Engineer: The target is a CheW-like domain-containing protein from a Gammaproteobacteria bacterium: MNNQSENWLNPEDALSRFATPQLDAFDNDTSLHTEETQLYGFSIGHIGFLIAQNTFSEIVKNVSIYPVPNTKNWMRGLINLRGNLVPVYDLSLLLGYSKEKTRDTNLLILGKDSISVGILINRLPKHCNIAEWDIISDIPEHLSSLEAYVIKAYSSDEKIWLELNHSEYFKSIKEQIAL

The starting minibinder is: SEEDLSAELLRIFLQQMSPSERYIFLLALRRDGFPVPPIPGFDEEEILAFNEDNEEDREAFREFMRERR

Co-folded model of the target and the binder:
Amino acid sequence: MNNQSENWLNPEDALSRFATPQLDAFDNDTSLHTEETQLYGFSIGHIGFLIAQNTFSEIVKNVSIYPVPNTKNWMRGLINLRGNLVPVYDLSLLLGYSKEKTRDTNLLILGKDSISVGILINRLPKHCNIAEWDIISDIPEHLSSLEAYVIKAYSSDEKIWLELNHSEYFKSIKEQIAL
Amino acid sequence: SEEDLSAELLRIFLQQMSPSERYIFLLALRRDGFPVPPIPGFDEEEILAFNEDNEEDREAFREFMRERR
């Protein structure tokens, strides 16, 4: 069964496998033993973020976020994603940018199941070919809170891109969630 | 370990809450069908025994509702 997922064509085909991924899941695992030069990235303000190698990701829309009292404004709340309780963060506010509230909410989920986190984004992630990007070591001072969790930083398109260890970063800030 | 981020986060949230806030929060999660795992350090049944006729509990409930939009 050759499944083009149903979203690609005629409905009747298809289904013997779980439809991939037209599903808007993003999986950067394209090679087992070589450094990958093809990653998905997303933007927060003027900063790009690359989704690290081997990180499962997906986009979720139209989900209700349950707010949590006595937490920072960048702790947007919790969602129930397929039976898992997933925290949702506003990374733009976390980094000190202005609140942006009228955009359609795209929710980027990083990781799977009980270790997932959600990040609010405005534009969908895009595919990035980082092979020709310049590796940099200087990270803007207003992003110093991320520095310990940056795997690599790049410059491209007059923009800084950070490959972030999101797991460790969001673990590190959970003690700051409380007001 | 990091296997159950939910329980760990819920513990942090509950630690920052008054008894009435804990009641409101857990009740709302249950009513919306959120999966609430056992949370170390907290007895869910005790939290849900919040007495709405208690004046202190009622005042905390009003404050919680005022802060949420």
């Amino acid at each position: 069964m050759n499944n083009q997922s149903e979203n690609w064509l005629n409905p009747e085909d298809a289904l013997s496998r779980f439809a991939t991924p037209q599903l808007d899941a993003f999986d950067n695992d394209t090679s087992l033993h070589t450094e990958e030069t093809q990653l998905y990235g997303f933007s927060i303000g003027h900063i790009g973020f690359l989704i690290a190698q081997n990180t499962f990701s997906e986009i979720v829309k139209n989900v209700s976020i349950y707010p949590v009292p006595n937490t920072k404004n960048w702790m947007r709340g919790l969602i129930n994603l397929r039976g898992n309780l997933v925290p949702v963060y506003d990374l733009s506010l976390l980094l000190g940018y202005s609140k942006e509230k009228t955009r359609d909410t795209n929710l980027l989920i990083l990781g799977k199941d009980s270790i997932s986190v959600g990040i609010l984004i405005n534009r969908l992630p895009k595919h990035c070919n980082i092979a020709e990007w310049d590796i940099i070591s200087d990270i803007p001072e207003h992003l110093s809170s991320l520095e310990a969790y940056v795997i690599k930083a790049y410059s491209s398109d007059e923009k800084i891109w950070l490959e972030l260890n999101h797991s460790e970063y969001f673990k590190s800030i959970k003690e700051q969630i409380a007001l | 370990s990091e296997e159950d981020l939910s329980a760990e986060l819920l513990r942090i949230f509950l630690q920052q809450m008054s008894p009435s806030e804990r009641y409101i929060f857990l009740l709302a999660l249950r009513r919306d069908g959120f999966p609430v795992p056992p949370i170390p350090g907290f007895d869910e049944e005790e939290i849900l025994a919040f007495n709405e006729d208690n004046e202190e509990d009622r005042e905390a409930f009003r404050e919680f509702m005022r802060e949420r939009r």

All structures and binding effects here are predicted by computation, not measured.

What does Q16Y+E21S do to the strength of the complex?

Analyst: It is predicted to weaken it. Binder Gln16 and Glu21 both hydrogen-bond to target Asn70, the former through a backbone contact, and Gln16 also touches target Ala178. The variant has no reliable placement. Shortening Glu21 may cost its hydrogen bond, but the two replacements cannot be judged separately.

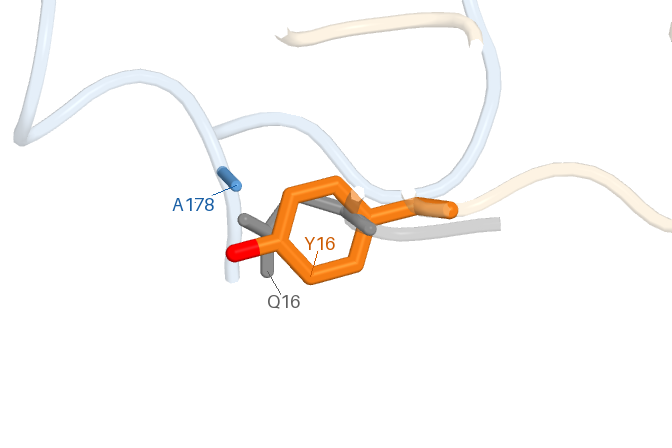
Q16Y is shown near target Ala178, with the old side chain gray, the new one orange and target residues blue. In every panel, a dashed line is a polar contact in that particular model; the text goes by what most predictions agree on, which may be fewer bonds.

Engineer: What happens to binding if we go with L29W?

Analyst: Predicted binding gets much weaker. Binder Leu29, in helix 2, has no consistent target contact, and the tryptophan variant finds no dependable pose. The bulky ring may crowd its surroundings, though the contacts do not establish that.

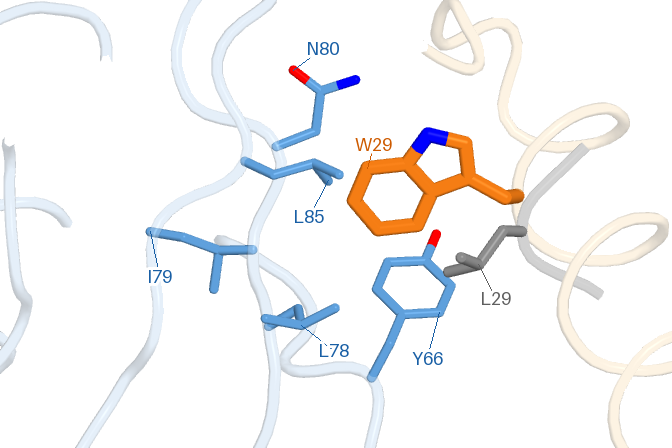
L29W is shown with target Tyr66, Leu78, Ile79, Asn80 and Leu85.

Engineer: Does F25M weaken the interaction between the binder and the target?

Analyst: Yes, it weakens the modelled interaction. Binder Phe25, in helix 2, rests against target Tyr66, Val68 and Leu78. With methionine, the binder's position becomes uncertain. This hydrophobic patch probably suits a broad, rigid ring better than a flexible chain.

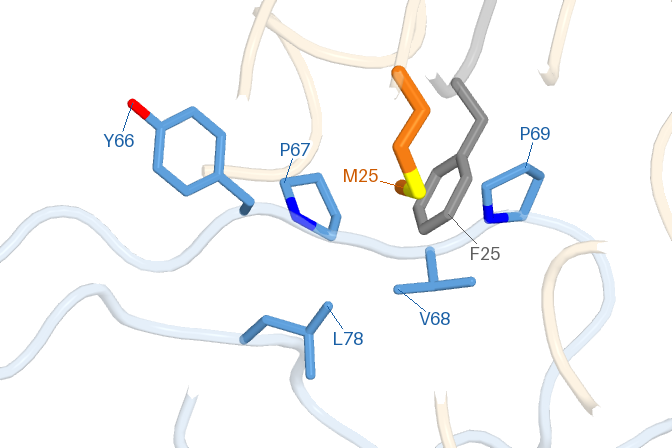
F25M is shown with target Tyr66, Val68, Pro69 and Leu78.

Engineer: What does S6N+R11A do to the strength of the complex?

Analyst: It strengthens the predicted complex, making this the best design so far. In binder helix 1, Ser6 only grazes target Leu85, whereas Asn6 lies against it and hydrogen-bonds to the backbones of target Leu85 and Ser114. The longer amide plausibly reaches groups that serine cannot. Binder position 11 has no lasting contact before or after, but R11A may still contribute. Both carry forward.

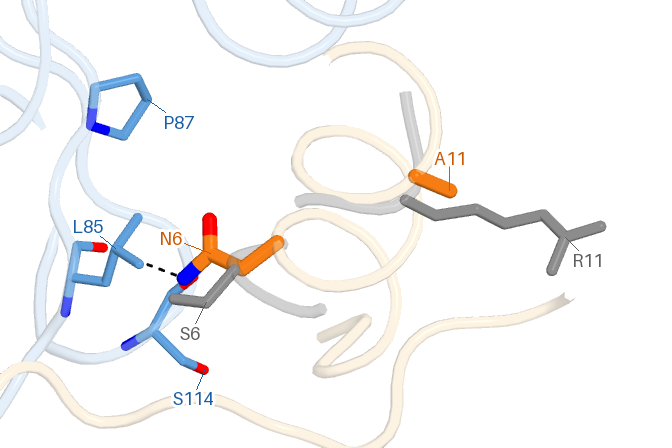
S6N+R11A is shown with target Leu85, Pro87 and Ser114.

Engineer: What happens to binding with E3D+Q16K?

Analyst: Nothing really; predicted binding is roughly unchanged, so neither is kept. In helix 1, binder position 3 loses a faint contact with target Ser114. Binder Lys16 retains the backbone hydrogen bond with target Asn70 and trades target Ala178 for packing and a hydrogen bond at Ile177. The pose shifts, and gains may offset losses: binder Asn6 bonds to target Gly83, for example, while binder Gly33 releases target Asn80.

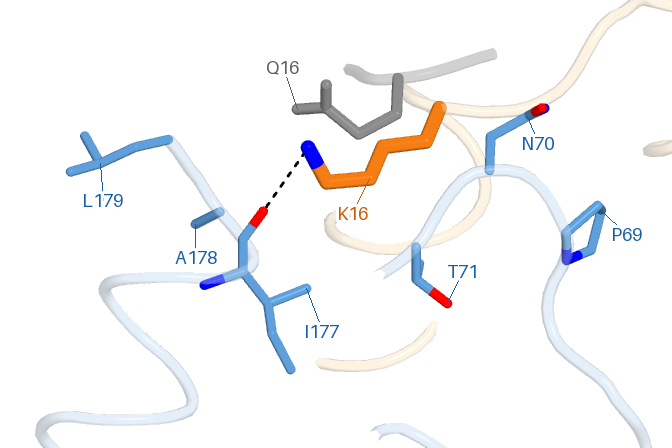
Q16K is shown with target Asn70, Ile177 and Ala178.

Engineer: Does D32K weaken the interaction?

Analyst: No, the predicted interaction tightens, and D32K joins the best design so far. Binder Asp32, in helix 2, only brushes target Tyr66 and Asn80, while Lys32 settles against Tyr66. Lysine's long hydrocarbon stem probably suits the aromatic ring better than a short carboxylate does.

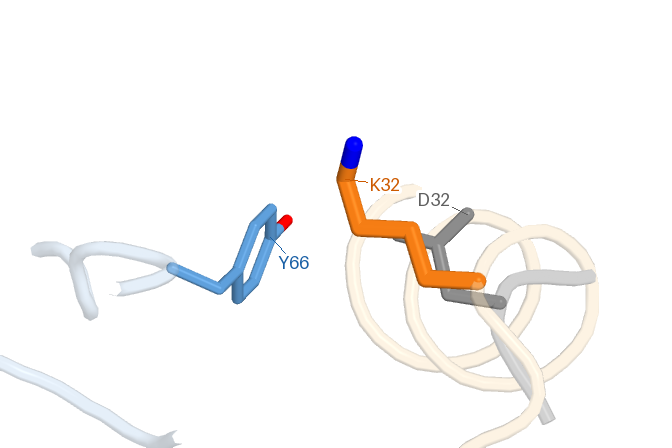
D32K is shown beside target Tyr66.

Engineer: What does L10K+L29Q do to the strength of the complex?

Analyst: It is predicted to weaken it greatly. Binder Leu10, in helix 1, contacts target Leu85, and binder Leu29 now touches target Tyr66. The variant cannot be placed reliably. Charged or polar groups likely suit these nonpolar contacts poorly, although either replacement could be responsible.

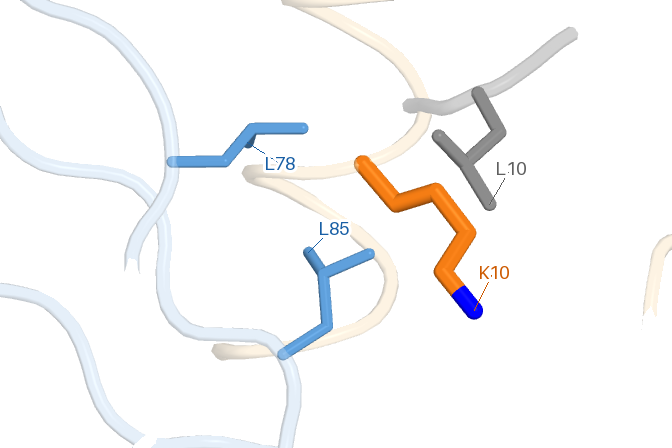
L10K, overlaid on the earlier design's pose, is shown with target Leu78 and Leu85.

Engineer: What happens to binding if we go with L5F+L48N?

Analyst: Computed binding gets weaker. Binder Leu5, in helix 1, touches target Lys171 and has a backbone hydrogen bond with target Lys174; Phe5 only rests against Lys174. Binder position 48, in helix 3, makes no regular contact either way. Elsewhere, binder Phe25 gains target Pro69 and binder Pro35 loses target Leu85. The cost could come from these rearrangements or from an effect of L48N on the fold.

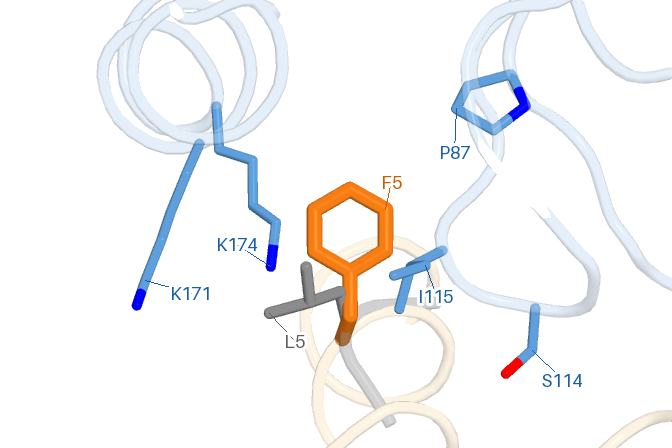
L5F is shown with target Ile115, Lys171 and Lys174.

Engineer: Does F13V+M17A weaken the interaction?

Analyst: Yes, the predicted interaction weakens sharply. Binder Phe13, in helix 1, nestles among target Val68, Thr71, Met75, Leu78 and Ile177, while valine reaches only Val68. In the following binder loop, Met17 touches target Pro69 and alanine does not. Despite new contacts elsewhere, the smaller pair probably leaves too much hydrophobic surface uncovered.

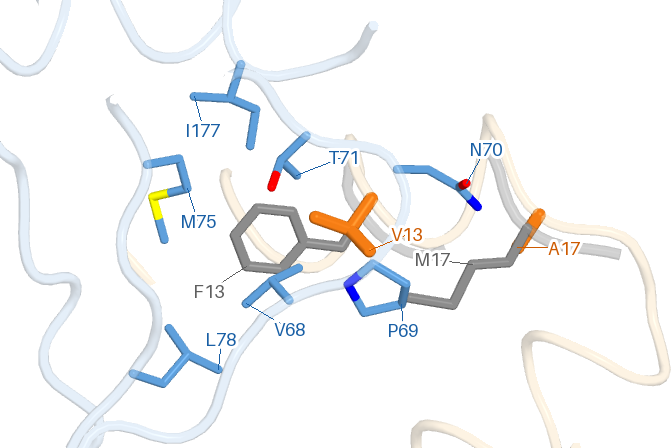
F13V+M17A is shown with target Val68, Pro69, Thr71, Met75, Leu78 and Ile177.

Engineer: What does F13W do to the strength of the complex?

Analyst: It greatly weakens the modelled complex. No trustworthy pose emerges to replace the contacts of binder Phe13. Since tryptophan is also aromatic, the likely problem is its size or shape in that pocket.

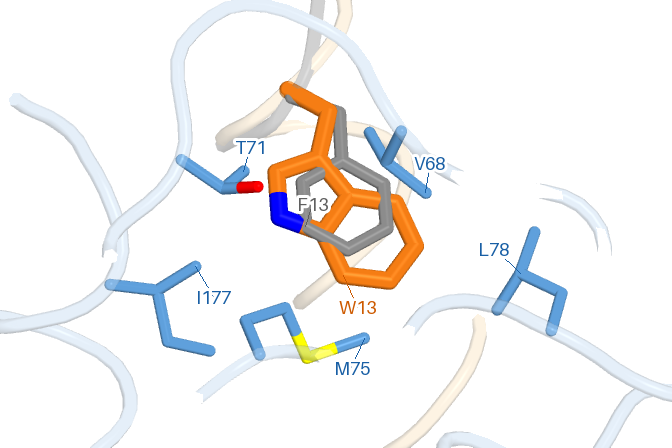
F13W is shown with target Val68, Thr71, Met75, Leu78 and Ile177.

Engineer: What happens to binding with L9F+I12L?

Analyst: It is expected to get much weaker. In binder helix 1, Leu9 contacts target Pro87 and Lys174, and binder Ile12 also leans on that lysine. The variant's placement is unresolved. Both replacements remain hydrophobic, which suggests a shape mismatch without showing where.

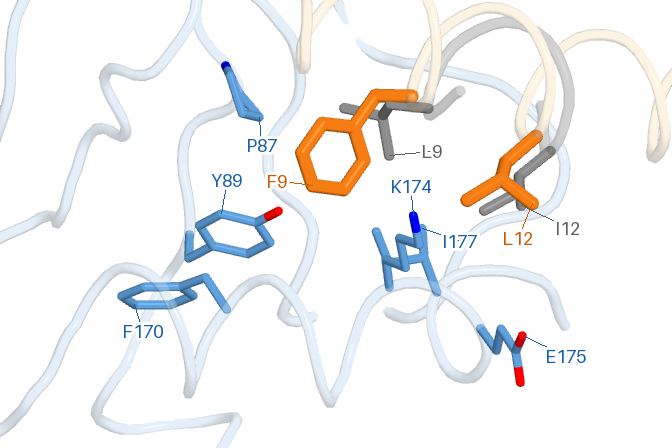
L9F+I12L is shown with target Pro87, Tyr89, Lys174 and Ile177.

Engineer: Does L5F+R68N weaken the interaction?

Analyst: No, it is predicted to tighten, and both enter the best design so far. Where binder Leu5 meets target Lys171 and Lys174, Phe5 also reaches target Ile115 and Phe170. Binder Glu2 gains a hydrogen bond to target Ser116, and binder Glu8 and Ile12 gain contacts with target Lys174 and Glu175, respectively. Binder Asn6 loses its bond to target Ser114.

Binder position 68, in helix 4, has no stable contact on either side of this change. The ring's wider reach may help, but L5F fares worse when paired with L48N, so it cannot take sole credit.

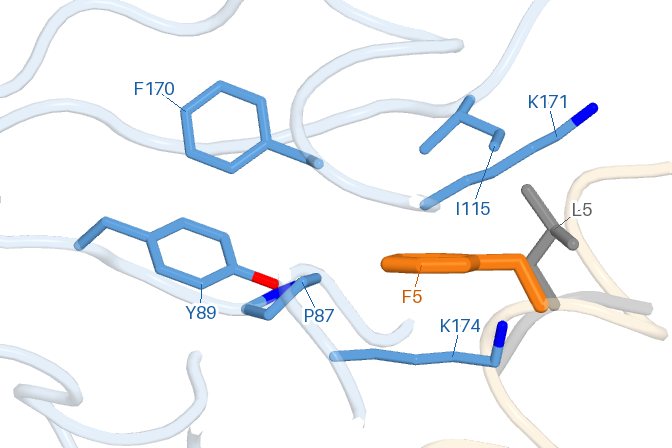
L5F is shown with target Ile115, Phe170, Lys171 and Lys174.

Engineer: What does F25M do to the strength of this complex?

Analyst: It weakens it greatly in the prediction. Binder Met25 only skims target Tyr66, Val68 and Leu78, which phenylalanine covers. Binder Glu2 also loses target Ser116, and binder Phe5 loses target Ile115. As in the earlier F25M round, the patch seems to prefer the ring.

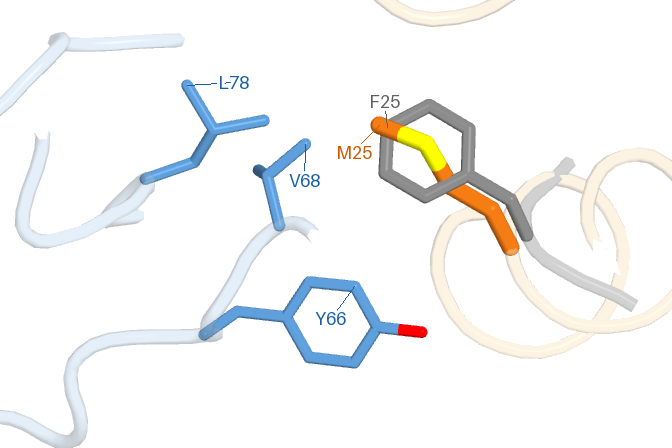
F25M is shown with target Tyr66, Val68 and Leu78.

Engineer: What happens to binding if we go with L29Y?

Analyst: Predicted binding gets much weaker. Binder Leu29 touches target Tyr66, whereas Tyr29 meets target Leu78 and Leu85. That exchange alone does not explain the drop. Together with L29W, it suggests that large aromatics fit poorly here.

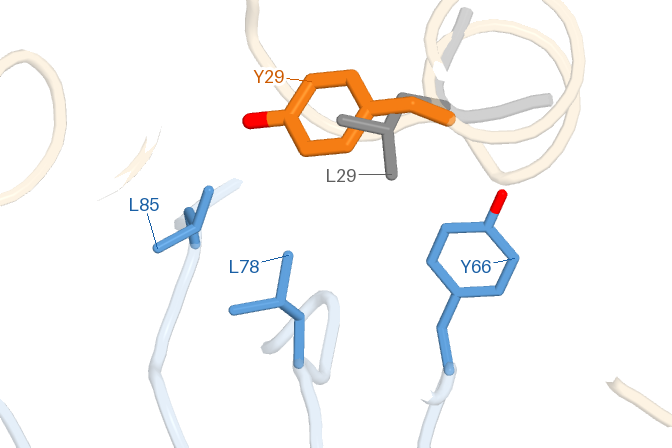
L29Y is shown with target Tyr66, Leu78 and Leu85.

Engineer: Does A28L weaken the interaction?

Analyst: No, the modelled interaction is essentially unaffected, and alanine stays. Binder Ala28, in helix 2, sits against target Tyr66. Leucine only grazes that ring, and binder Phe25 and Leu29 lose touch with it. The contacts do not explain why this costs so little.

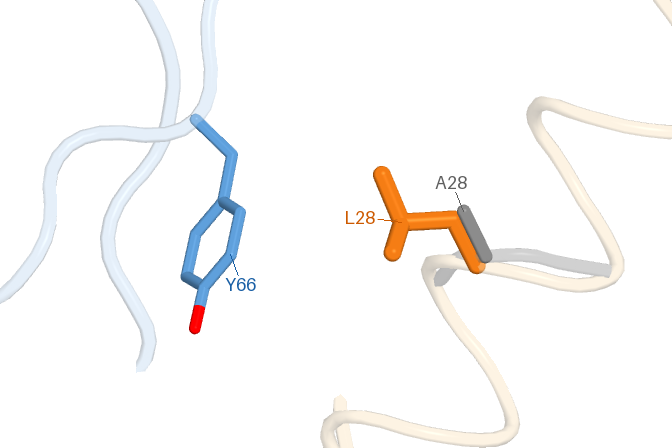
A28L is shown beside target Tyr66.

Engineer: What does L9K+E21V do to the strength of the complex?

Analyst: It is predicted to weaken it severely. Binder Leu9 now lies against target Pro87 and Ile177, while binder Glu21, in helix 2, hydrogen-bonds to target Asn70. The variant has no convincing pose. Lysine would bring charge to a nonpolar site, and valine's side chain cannot hydrogen-bond, so either could hurt.

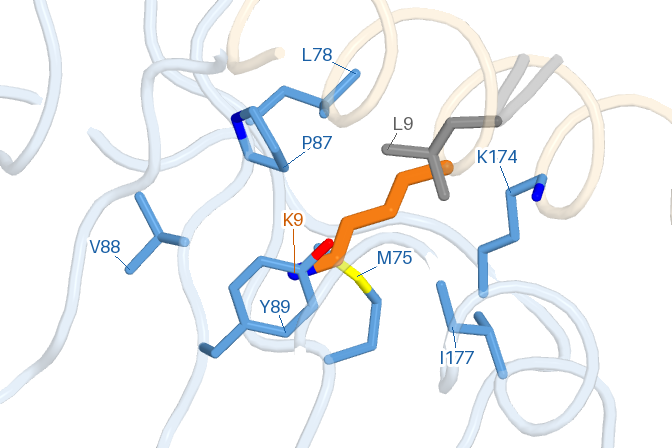
L9K, overlaid on the earlier design's pose, is shown with target Pro87, Tyr89, Lys174 and Ile177.

Engineer: What happens to binding with L9F alone?

Analyst: Computed binding gets much weaker. Binder Leu9's fit against target Pro87 and Ile177 gives way to an uncertain placement. This round shows that L9F is harmful without I12L, perhaps because the ring lacks room.

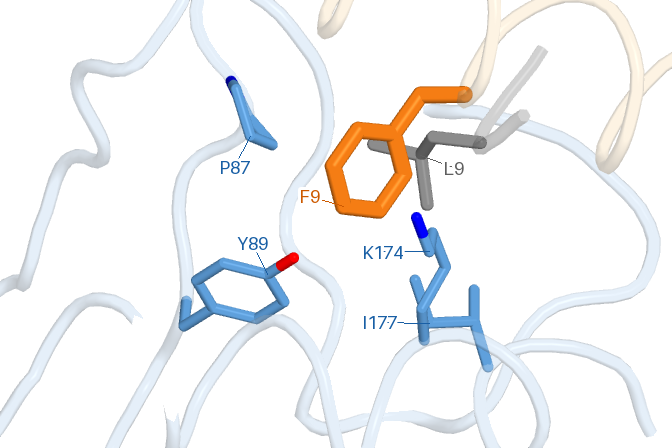
L9F is shown with target Pro87, Tyr89, Lys174 and Ile177.

Engineer: Does L9I+Q16K weaken the interaction?

Analyst: Yes, the predicted interaction weakens greatly. Binder Ile9 keeps target Ile177 but exchanges Pro87 for Lys174. Binder Lys16 keeps target Ala178, but both it and binder Glu21 lose their hydrogen bonds with target Asn70. Binder Glu2 and Pro35 also lose contacts, while binder Asn6 gains bonds to target Ser114. Q16K is tolerated alongside E3D, so isoleucine's branching near the backbone is a plausible but unproven cause.

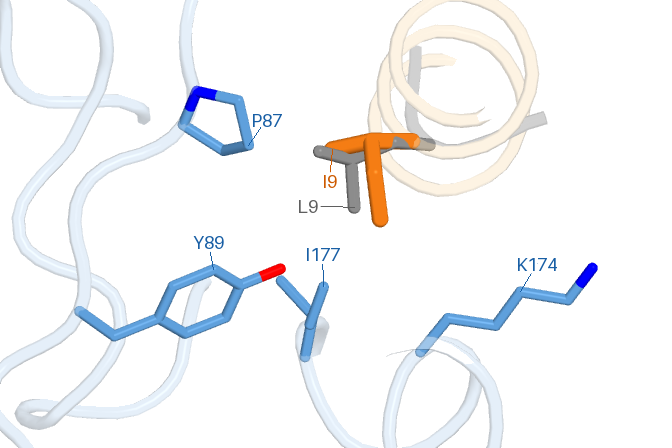
L9I is shown with target Pro87, Tyr89, Lys174 and Ile177.

Engineer: Which design is best overall?

Analyst: The one carrying L5F+S6N+R11A+D32K+R68N, predicted to bind far better than the start: SEEDFNAELLAIFLQQMSPSERYIFLLALRRKGFPVPPIPGFDEEEILAFNEDNEEDREAFREFMRENR

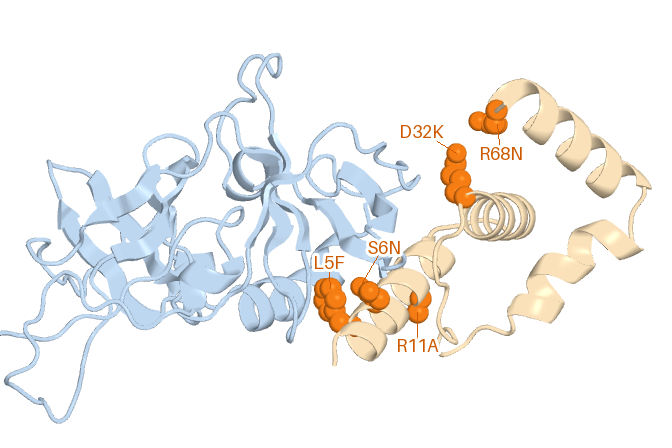
The final complex is shown with the target pale blue, the binder pale orange and side chains that differ from the start as orange spheres.

Engineer: What does this target want from a binder?

Analyst: The predictions favor a closely fitted hydrophobic core. Binder Phe13 occupies the pocket around target Met75, Leu78 and Ile177, binder Phe25 covers target Tyr66, Val68 and Leu78, and binder Leu9 meets target Pro87 and Ile177. Binder Leu29 adjoins target Tyr66, while binder Leu10, Phe34 and Pro35 gather at target Leu85, though the last two are untested.

Around that core, the favored design has Phe5 near target Ile115 and Phe170, Asn6 bonding to the backbone of target Leu85, and Lys32 along target Tyr66. Of those, only lysine's benefit is isolated. It also keeps binder Gln16 and Glu21 bonded to target Asn70.

On the binder, the predictions argue against phenylalanine at 9, tryptophan at 13, methionine at 25 and large aromatics at 29. Paired replacements also caution against charge at 9 or 10, shrinking 13 and 17, and giving up the hydrogen bonds to target Asn70. Within the core, they favor matching size and shape as well as hydrophobicity.